# Minibinder mutations against a bacterial HD domain-containing protein

The target was a bacterial HD domain-containing protein.

Target sequence: MSSMVDEIRDELLSLIPELAEIKDEALRDGVVDCFTIALDEGGYKPEDMDRMPFTLQIENCPVSLLEHIKGVLATSLAIARTMETVYGPRVSIDRDALIAGALLHDVGKLIEYAEEEGEFIASDTGMLVRHNIIGAQIAREAGLPIEVSHIIAYHSIDVEITRRTIEAYIVHISDFINSEVFK

Starting binder: GRRSLTLRLGFDEDNRSYLEGFEIELDNMDEDDEFVRELRERLRDAEGRDFNLRDLIEIIKDAVPGEQRPAISGFELEGENSWALEIQLEER

A model of the two together, with the target as the first chain:
């Protein structure tokens, strides 16, 4: 059991070296745990994230889930850097929470999507609940700070929100641009 | 009219979720059908016990056979230790 968890952890760190950019070790471990939980429940291996479409809304989607979460993270960090450069101390962004939220924002898709006869479709769960809610639940179960669950829950247009944190806004906008350009 | 379920999940010190409570609102239509009756009974039995999103999904799947099931329509974090979920009950 612990040996298999270590193998999944090593593979995730290889696939997503950006995990090392999270300074808080407990948070980094929690993010790995979130992916592990979602992969196990969805019946996927880590490498499956690079062949799964990031969305079912695009026919013959040209971007994988793995590529998408990395794109959203890179975009989020660029926005955060720009905001801090332009506004200085008037803007306070929790970098660790931002990285964790960006990496995990679509983690629920590992449960929302199922593979049937070589095609990805909405799973039975995905017919009832969207990935942002699934992912926020996983993050809470893994013991991540509420701020990370907030980013995951509120990154999606499907959830009306009146009080996004700055990190949640950054991930939302980054996700939007990394999705809309392929539609 | 719409019928909705608000479901409150609490979280303990080990981050396990439990059902704190629920409320089913029946807008001006208010007739209980088999799905609403079954849902209410199961949630009442689960109140105060271990309960998570997976448990809710199983209840919905059992109570509504076929492809046209209600979906979770709303979501709100209510601090560190509880969540509120809103489910539209009239989707067919």
């Amino acid at each position: 059991m612990s040996s298999m968890v270590d193998e999944i952890r090593d593979e995730l760190l290889s696939l997503i070296p950006e995990l090392a950019e999270i300074k808080d070790e407990a948070l980094r471990d929690g993010v790995v745990d979130c992916f592990t939980i979602a992969l196990d429940e969805g019946g996927y291996k880590p490498e499956d994230m690079d062949r799964m479409p990031f969305t079912l809304q695009i026919e013959n989607c040209p971007v994988s889930l793995l590529e998408h979460i990395k794109g959203v993270l890179a975009t989020s960090l660029a926005i955060a850097r720009t905001m801090e450069t332009v506004y200085g101390p008037r803007v306070s962004i929790d970098r660790d929470a931002l990285i964790a939220g960006a990496l995990l924002h679509d983690v629920g898709k590992l449960i929302e999507y199922a593979e049937e006869e070589g095609e990805f479709i909405a799973s039975d769960t995905g017919m009832l609940v969207r990935h942002n809610i699934i992912g926020a639940q996983i993050a809470r179960e893994a013991g991540l700070p509420i701020e990370v669950s907030h980013i995951i829950a509120y990154h999606s247009i499907d959830v009306e929100i009146t009080r996004r944190t700055i990190e949640a806004y950054i991930v939302h906008i980054s996700d939007f641009i990394n999705s809309e350009v392929f539609k | 009219g719409r019928r909705s379920l608000t479901l409150r999940l609490g979280f303990d010190e080990d981050n396990r979720s439990y059902l704190e409570g629920f409320e089913i609102e029946l807008d001006n239509m208010d007739e209980d059908d088999e799905f609403v009756r079954e849902l209410r009974e199961r949630l009442r039995d689960a109140e105060g016990r271990d309960f998570n999103l997976r448990d809710l999904i199983e209840i919905i799947k059992d109570a509504v056979p076929g492809e046209q099931r209600p979906a979770i329509s709303g979501f709100e974090l209510e601090g560190e230790n509880s969540w509120a979920l809103e489910i539209q009950l009239e989707e067919r």

All structures and binding outcomes here were computed, and none was measured.

## Arginine 16 to proline, asparagine 52 to arginine

Predicted affinity after these two binder loop mutations stood above that of the parent, the best design so far. Pro16 packed on target Arg140 and made a backbone hydrogen bond to it, where Arg16 had lacked steady contact. Arg52 lay against target Glu141, which the shorter asparagine had only grazed. The pose also shifted, blurring each mutation's share. Both were carried forward.

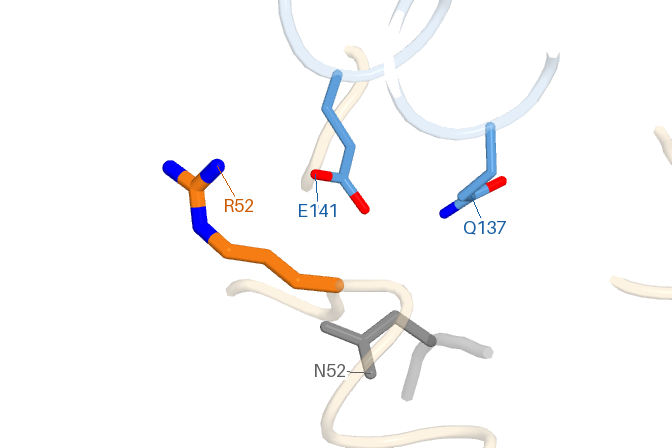
Asparagine 52 to arginine beside target Gln137 and Glu141, with the old side chain gray, the new one orange and target residues blue. Here and below, any dashes link polar atoms that lie close in one sampled model; the text counts only contacts that most of the models share.

## Alanine 71 to arginine

With alanine 71 to arginine, the binder was predicted to grip the target better. In the binder's third strand, alanine had scarcely reached target Leu128. Arginine hydrogen-bonded to the backbone of target Met127 and packed on target Arg130, its reach apparently outweighing the repulsion between like charges. This mutant became the parent.

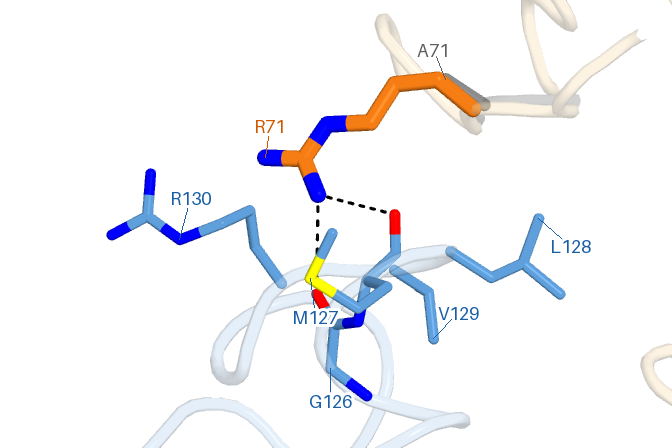
Alanine 71 to arginine near target Met127, Leu128 and Arg130.

## Lysine 61 to arginine, tryptophan 83 to phenylalanine

This pair helped predicted binding greatly. In the binder's second helix, Arg61 packed on target Asp124 and hydrogen-bonded to its backbone, where lysine had made little contact. In the fourth strand, Phe83 kept tryptophan's packing on target Gln137 and Arg140 but left Ala136. Binder Arg71 lost its hydrogen bond, and the contacts did not readily explain so large a gain. Both mutations were kept.

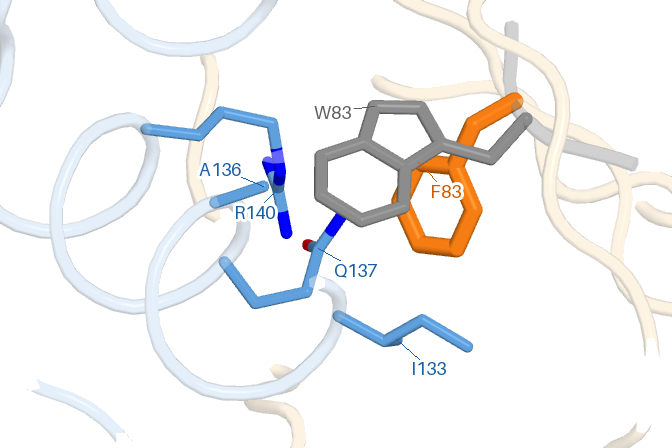
Tryptophan 83 to phenylalanine beside target Ala136, Gln137 and Arg140.

## Glutamate 80 to aspartate, phenylalanine 83 to tryptophan

This mutant underperformed the parent in the prediction and was dropped. Binder Trp83 regained target Ala136, while the shorter Asp80 in the binder's loop nearly lost glutamate's packing on target Ile146. Either the shortened side chain or the bulkier ring could have been responsible.

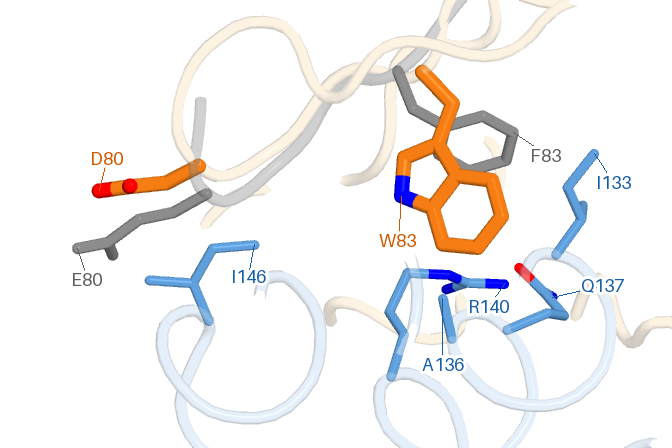
Phenylalanine 83 to tryptophan and glutamate 80 to aspartate, with target Ala136, Gln137, Arg140 and Ile146.

## Leucine 53 to phenylalanine, arginine 61 to leucine

These mutations left the modelled interaction about as strong as before and were not kept. In the binder's second helix, Phe53 added target Val129 and Ile133 to leucine's contacts with Ile134 and Gln137. Binder Leu61 exchanged arginine's hold on target Asp124 for packing on Leu128. Gains and losses may have cancelled, or neither mattered much.

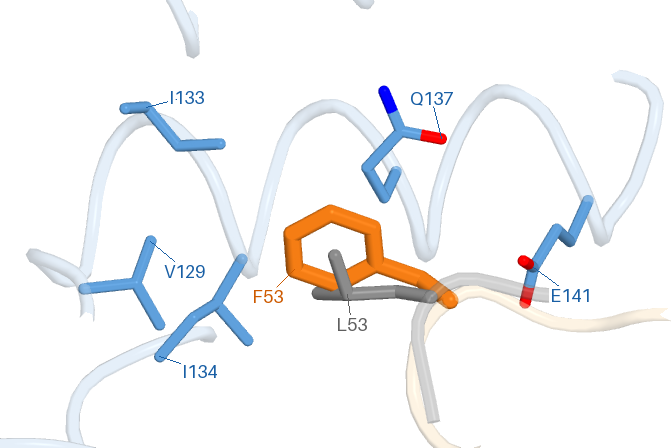
Leucine 53 to phenylalanine among target Val129, Ile133, Ile134 and Gln137.

## Phenylalanine 11 to tyrosine

Predicted binding held with phenylalanine 11 to tyrosine. Either ring, in the binder's first strand, packed on target Arg140, and the added hydroxyl found no target partner. The parent stayed.

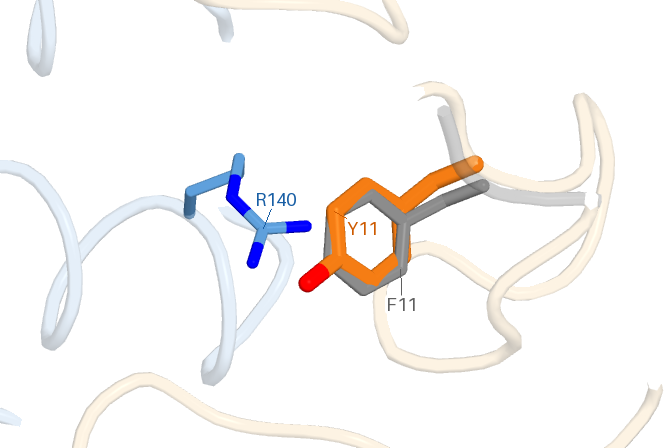
Phenylalanine 11 to tyrosine beside target Arg140.

## Isoleucine 60 to leucine

Computed affinity after isoleucine 60 to leucine stood about level with the parent's. Both isomers in the binder's second helix only brushed target Leu128, so their branching probably mattered little. The mutation was set aside.

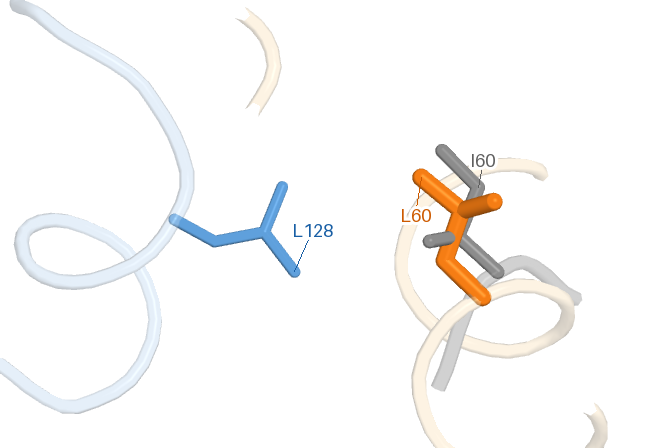
Isoleucine 60 to leucine near target Leu128.

## Arginine 61 to asparagine

With arginine 61 to asparagine, the binder was expected to grip about the same, and the parent stayed. Asparagine gave up the packing and hydrogen bond at target Asp124 and merely skimmed Leu128. Those contacts thus seemed dispensable, hinting that binder Phe83 had driven the earlier large gain, though it was never tested alone.

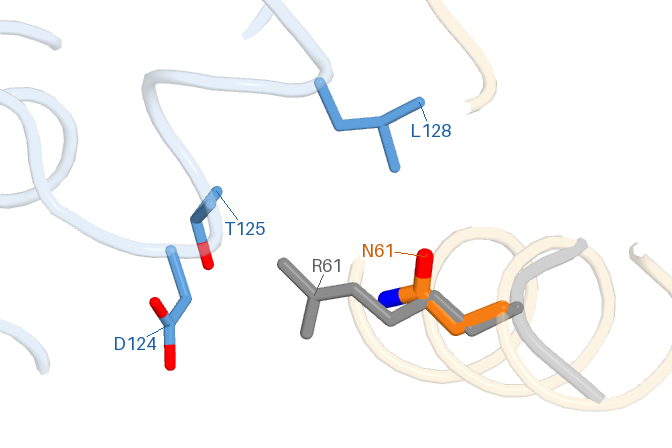
Arginine 61 to asparagine near target Asp124, Thr125 and Leu128.

## Phenylalanine 51 to histidine, phenylalanine 83 to aspartate

This pair severely hindered predicted binding and was discarded. Binder loop residue 51 lost its faint contact with target Arg140. Binder Asp83 formed a salt bridge with that arginine and a hydrogen bond to target Gln137, while binder Arg52 and Leu53 lost their contacts with target Glu141. The new polar bonds apparently could not make up for removing two aromatic rings, perhaps because charged groups are costly to strip of water.

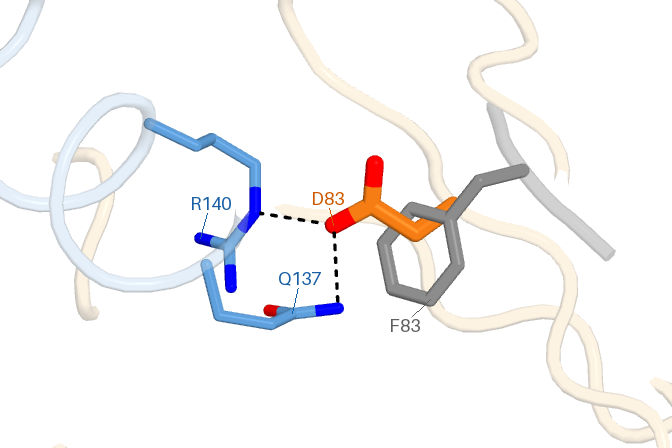
Phenylalanine 83 to aspartate beside target Gln137 and Arg140.

## Arginine 54 to tyrosine, arginine 71 to lysine, isoleucine 72 to glycine, phenylalanine 83 to tryptophan

This mutant fell far short of the parent in the prediction and was dropped. The model could not place it reliably, so its contacts were unknown. In the parent, binder Arg54 had formed a salt bridge with target Glu41, and binder Ile72 had packed on target Leu128 and Val129. Tyrosine lacks the charge, and glycine removes the side chain and can loosen a strand. Binder Arg71 had been peripheral, and Phe83 had rested on target Gln137 and Arg140. No single mutation could be blamed.

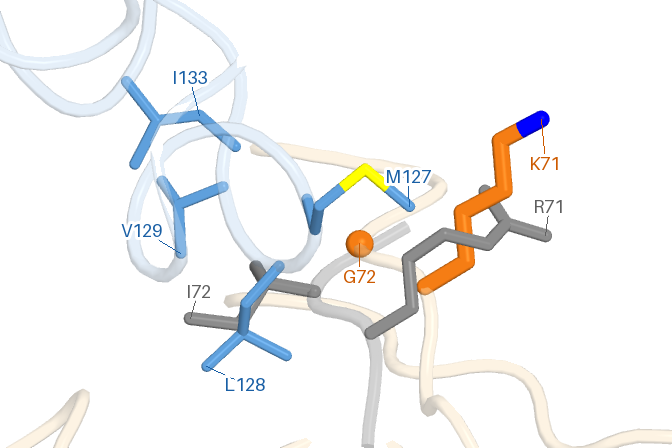
Isoleucine 72 to glycine and arginine 71 to lysine, with target Met127, Leu128, Val129 and Ile133.

## Isoleucine 57 to phenylalanine, leucine 77 to methionine

These mutations weakened the modelled interaction and were not kept. In the binder's second helix, Phe57 spread from target Leu128 onto Thr125, Val129 and Ile134. In its third strand, Met77 added packing on target Ile146 and Tyr154 to leucine's contacts with Ser149 and His150. Broader contact did not explain the loss, though crowding or methionine's flexibility might.

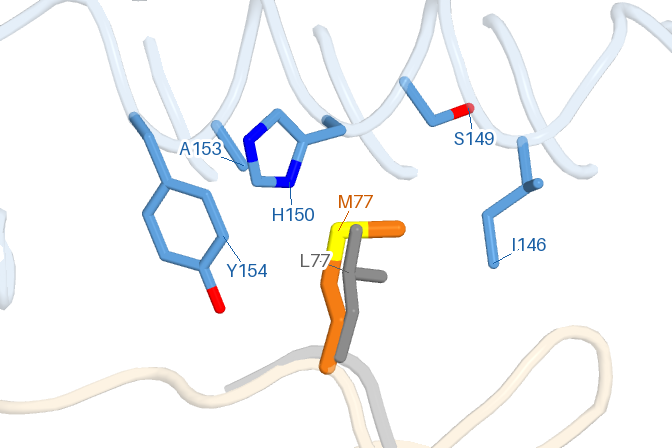
Leucine 77 to methionine among target Ile146, Ser149, His150 and Tyr154.

## Arginine 52 to asparagine

Predicted binding worsened with arginine 52 to asparagine, so the parent stayed. The binder's loop was left hardly touching target Glu141. This lone reversion isolated a benefit of arginine, probably its length and positive charge beside an acidic residue.

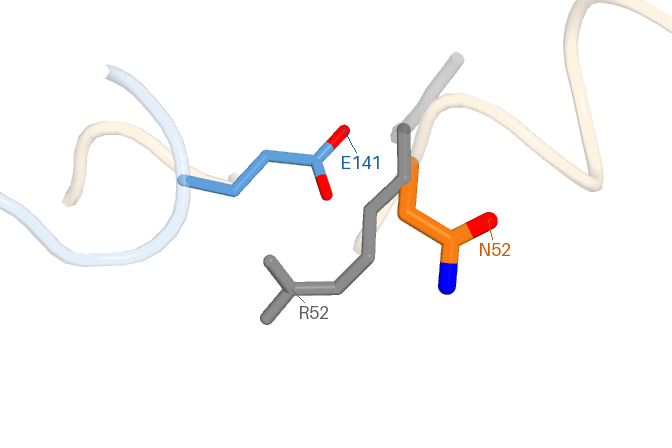
Arginine 52 to asparagine beside target Glu141.

## Phenylalanine 11 to tyrosine, glutamate 31 to asparagine, arginine 54 to lysine, arginine 61 to methionine

Computed affinity after these mutations stood about level with the parent's, and none was kept. Binder Tyr11 still packed on target Arg140, and binder loop residue 31 still had no steady target contact. Binder Met61 packed on target Asp124 and Leu128 without arginine's hydrogen bond. Binder Lys54 lost the salt bridge to target Glu41, suggesting that it was not essential.

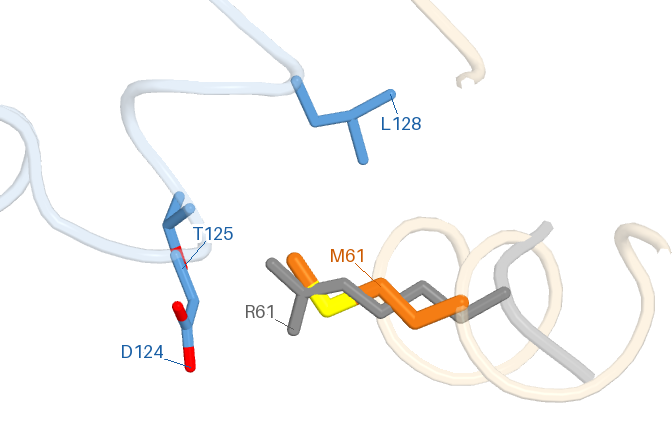
Arginine 61 to methionine near target Asp124, Thr125 and Leu128.

## Isoleucine 72 to threonine

With isoleucine 72 to threonine, the binder was predicted to grip worse, and the parent stayed. Threonine kept the backbone pairing with target Leu128 and the packing on Leu128 and Val129, and even added a hydrogen bond to the Leu128 backbone. A smaller, polar side chain probably suited this hydrophobic patch less well.

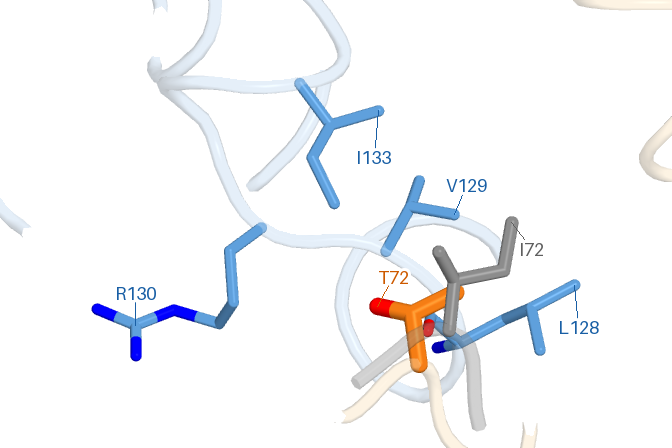
Isoleucine 72 to threonine beside target Leu128, Val129 and Ile133.

## Leucine 53 to phenylalanine, isoleucine 57 to leucine, aspartate 62 to glutamate, glycine 79 to serine

Together these mutations helped predicted binding, and all were carried forward. Binder Phe53 traded target Ile134 for Ile133, and binder Leu57 added target Val129 to its contact with Leu128. Binder residue 62 still lacked steady target contact, and residue 79 still just grazed target Ile146. A better hydrophobic fit of the second helix was plausible, but no mutation was isolated, and Phe53 had brought no net gain alongside Leu61.

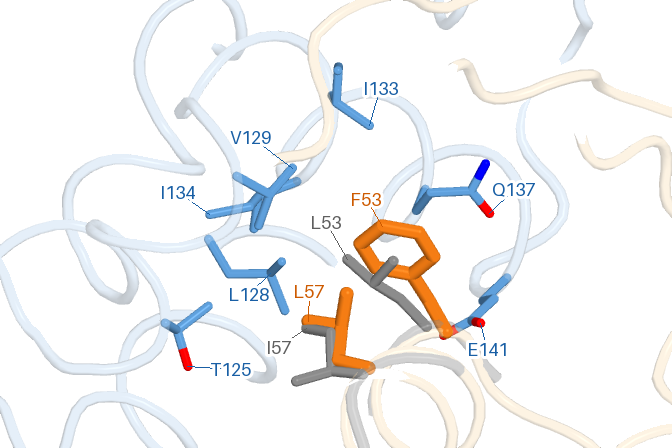
Leucine 53 to phenylalanine and isoleucine 57 to leucine, with target Leu128, Val129, Ile133 and Gln137.

## Proline 16 to serine, arginine 61 to tyrosine, proline 70 to leucine, phenylalanine 75 to leucine

This mutant underperformed the new parent in the prediction and was dropped. Binder Ser16 made a backbone hydrogen bond to target Arg140, which proline by then hardly touched. Binder Tyr61 lost arginine's contact with target Leu128, while Leu70 kept proline's. In the binder's third strand, Leu75 retained target Ile133 and gained a backbone hydrogen bond to Tyr154, but lost Ala136 and Ala153. Leucine may have underfilled that space, though the other mutations could have contributed.

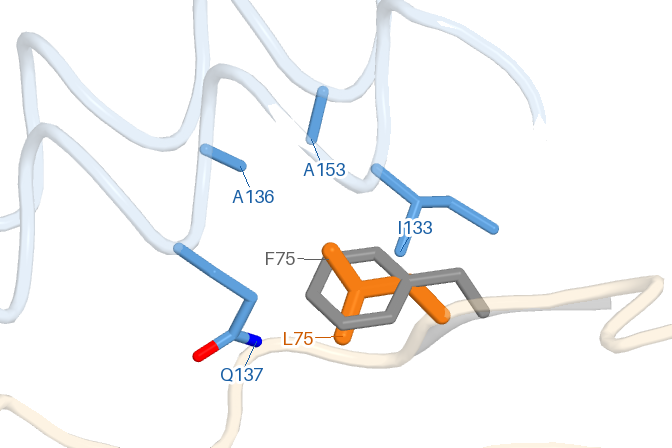
Phenylalanine 75 to leucine among target Ile133, Ala136 and Ala153.

## Final design

The best design was the mutant that introduced Phe53, Leu57, Glu62 and Ser79. It was predicted to bind far better than the starting binder, with a confidently modelled interface.

Final binder: GRRSLTLRLGFDEDNPSYLEGFEIELDNMDEDDEFVRELRERLRDAEGRDFRFRDLLEIIREAVPGEQRPRISGFELESENSFALEIQLEER

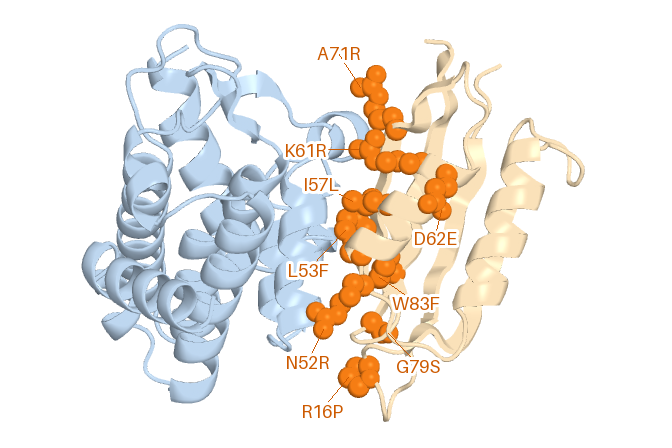
The final complex, with the target pale blue, the binder pale orange and side chains that differ from the start as orange spheres.

## What the target wanted

The predictions favored well-fitted hydrophobic side chains over target Leu128, Val129 and Ile133, supplied by binder Phe53, Leu57, Ile72 and Phe75, with Ile72 also pairing its backbone with the target's. Binder Phe83 covered target Gln137 and Arg140, while binder Leu77 and Glu80 lay against target Ile146. Of these positions, only 72 was tested alone.

Around this core, the predictions favored arginine at binder position 52, beside target Glu141, and over alanine at 71. Binder Arg54 and Glu76 formed salt bridges with target Glu41 and Arg163, though mutants lacking either bridge held level. Binder positions 11, 60 and 61 tolerated some variation.

The predictions argued against threonine at binder position 72 and asparagine at 52. Less certainly, since these came in combinations, they disfavored replacing the rings at 51, 75 and 83, shortening Glu80, or placing phenylalanine at 57 with methionine at 77. Extra hydrogen bonds or broader contact did not by themselves raise predicted affinity.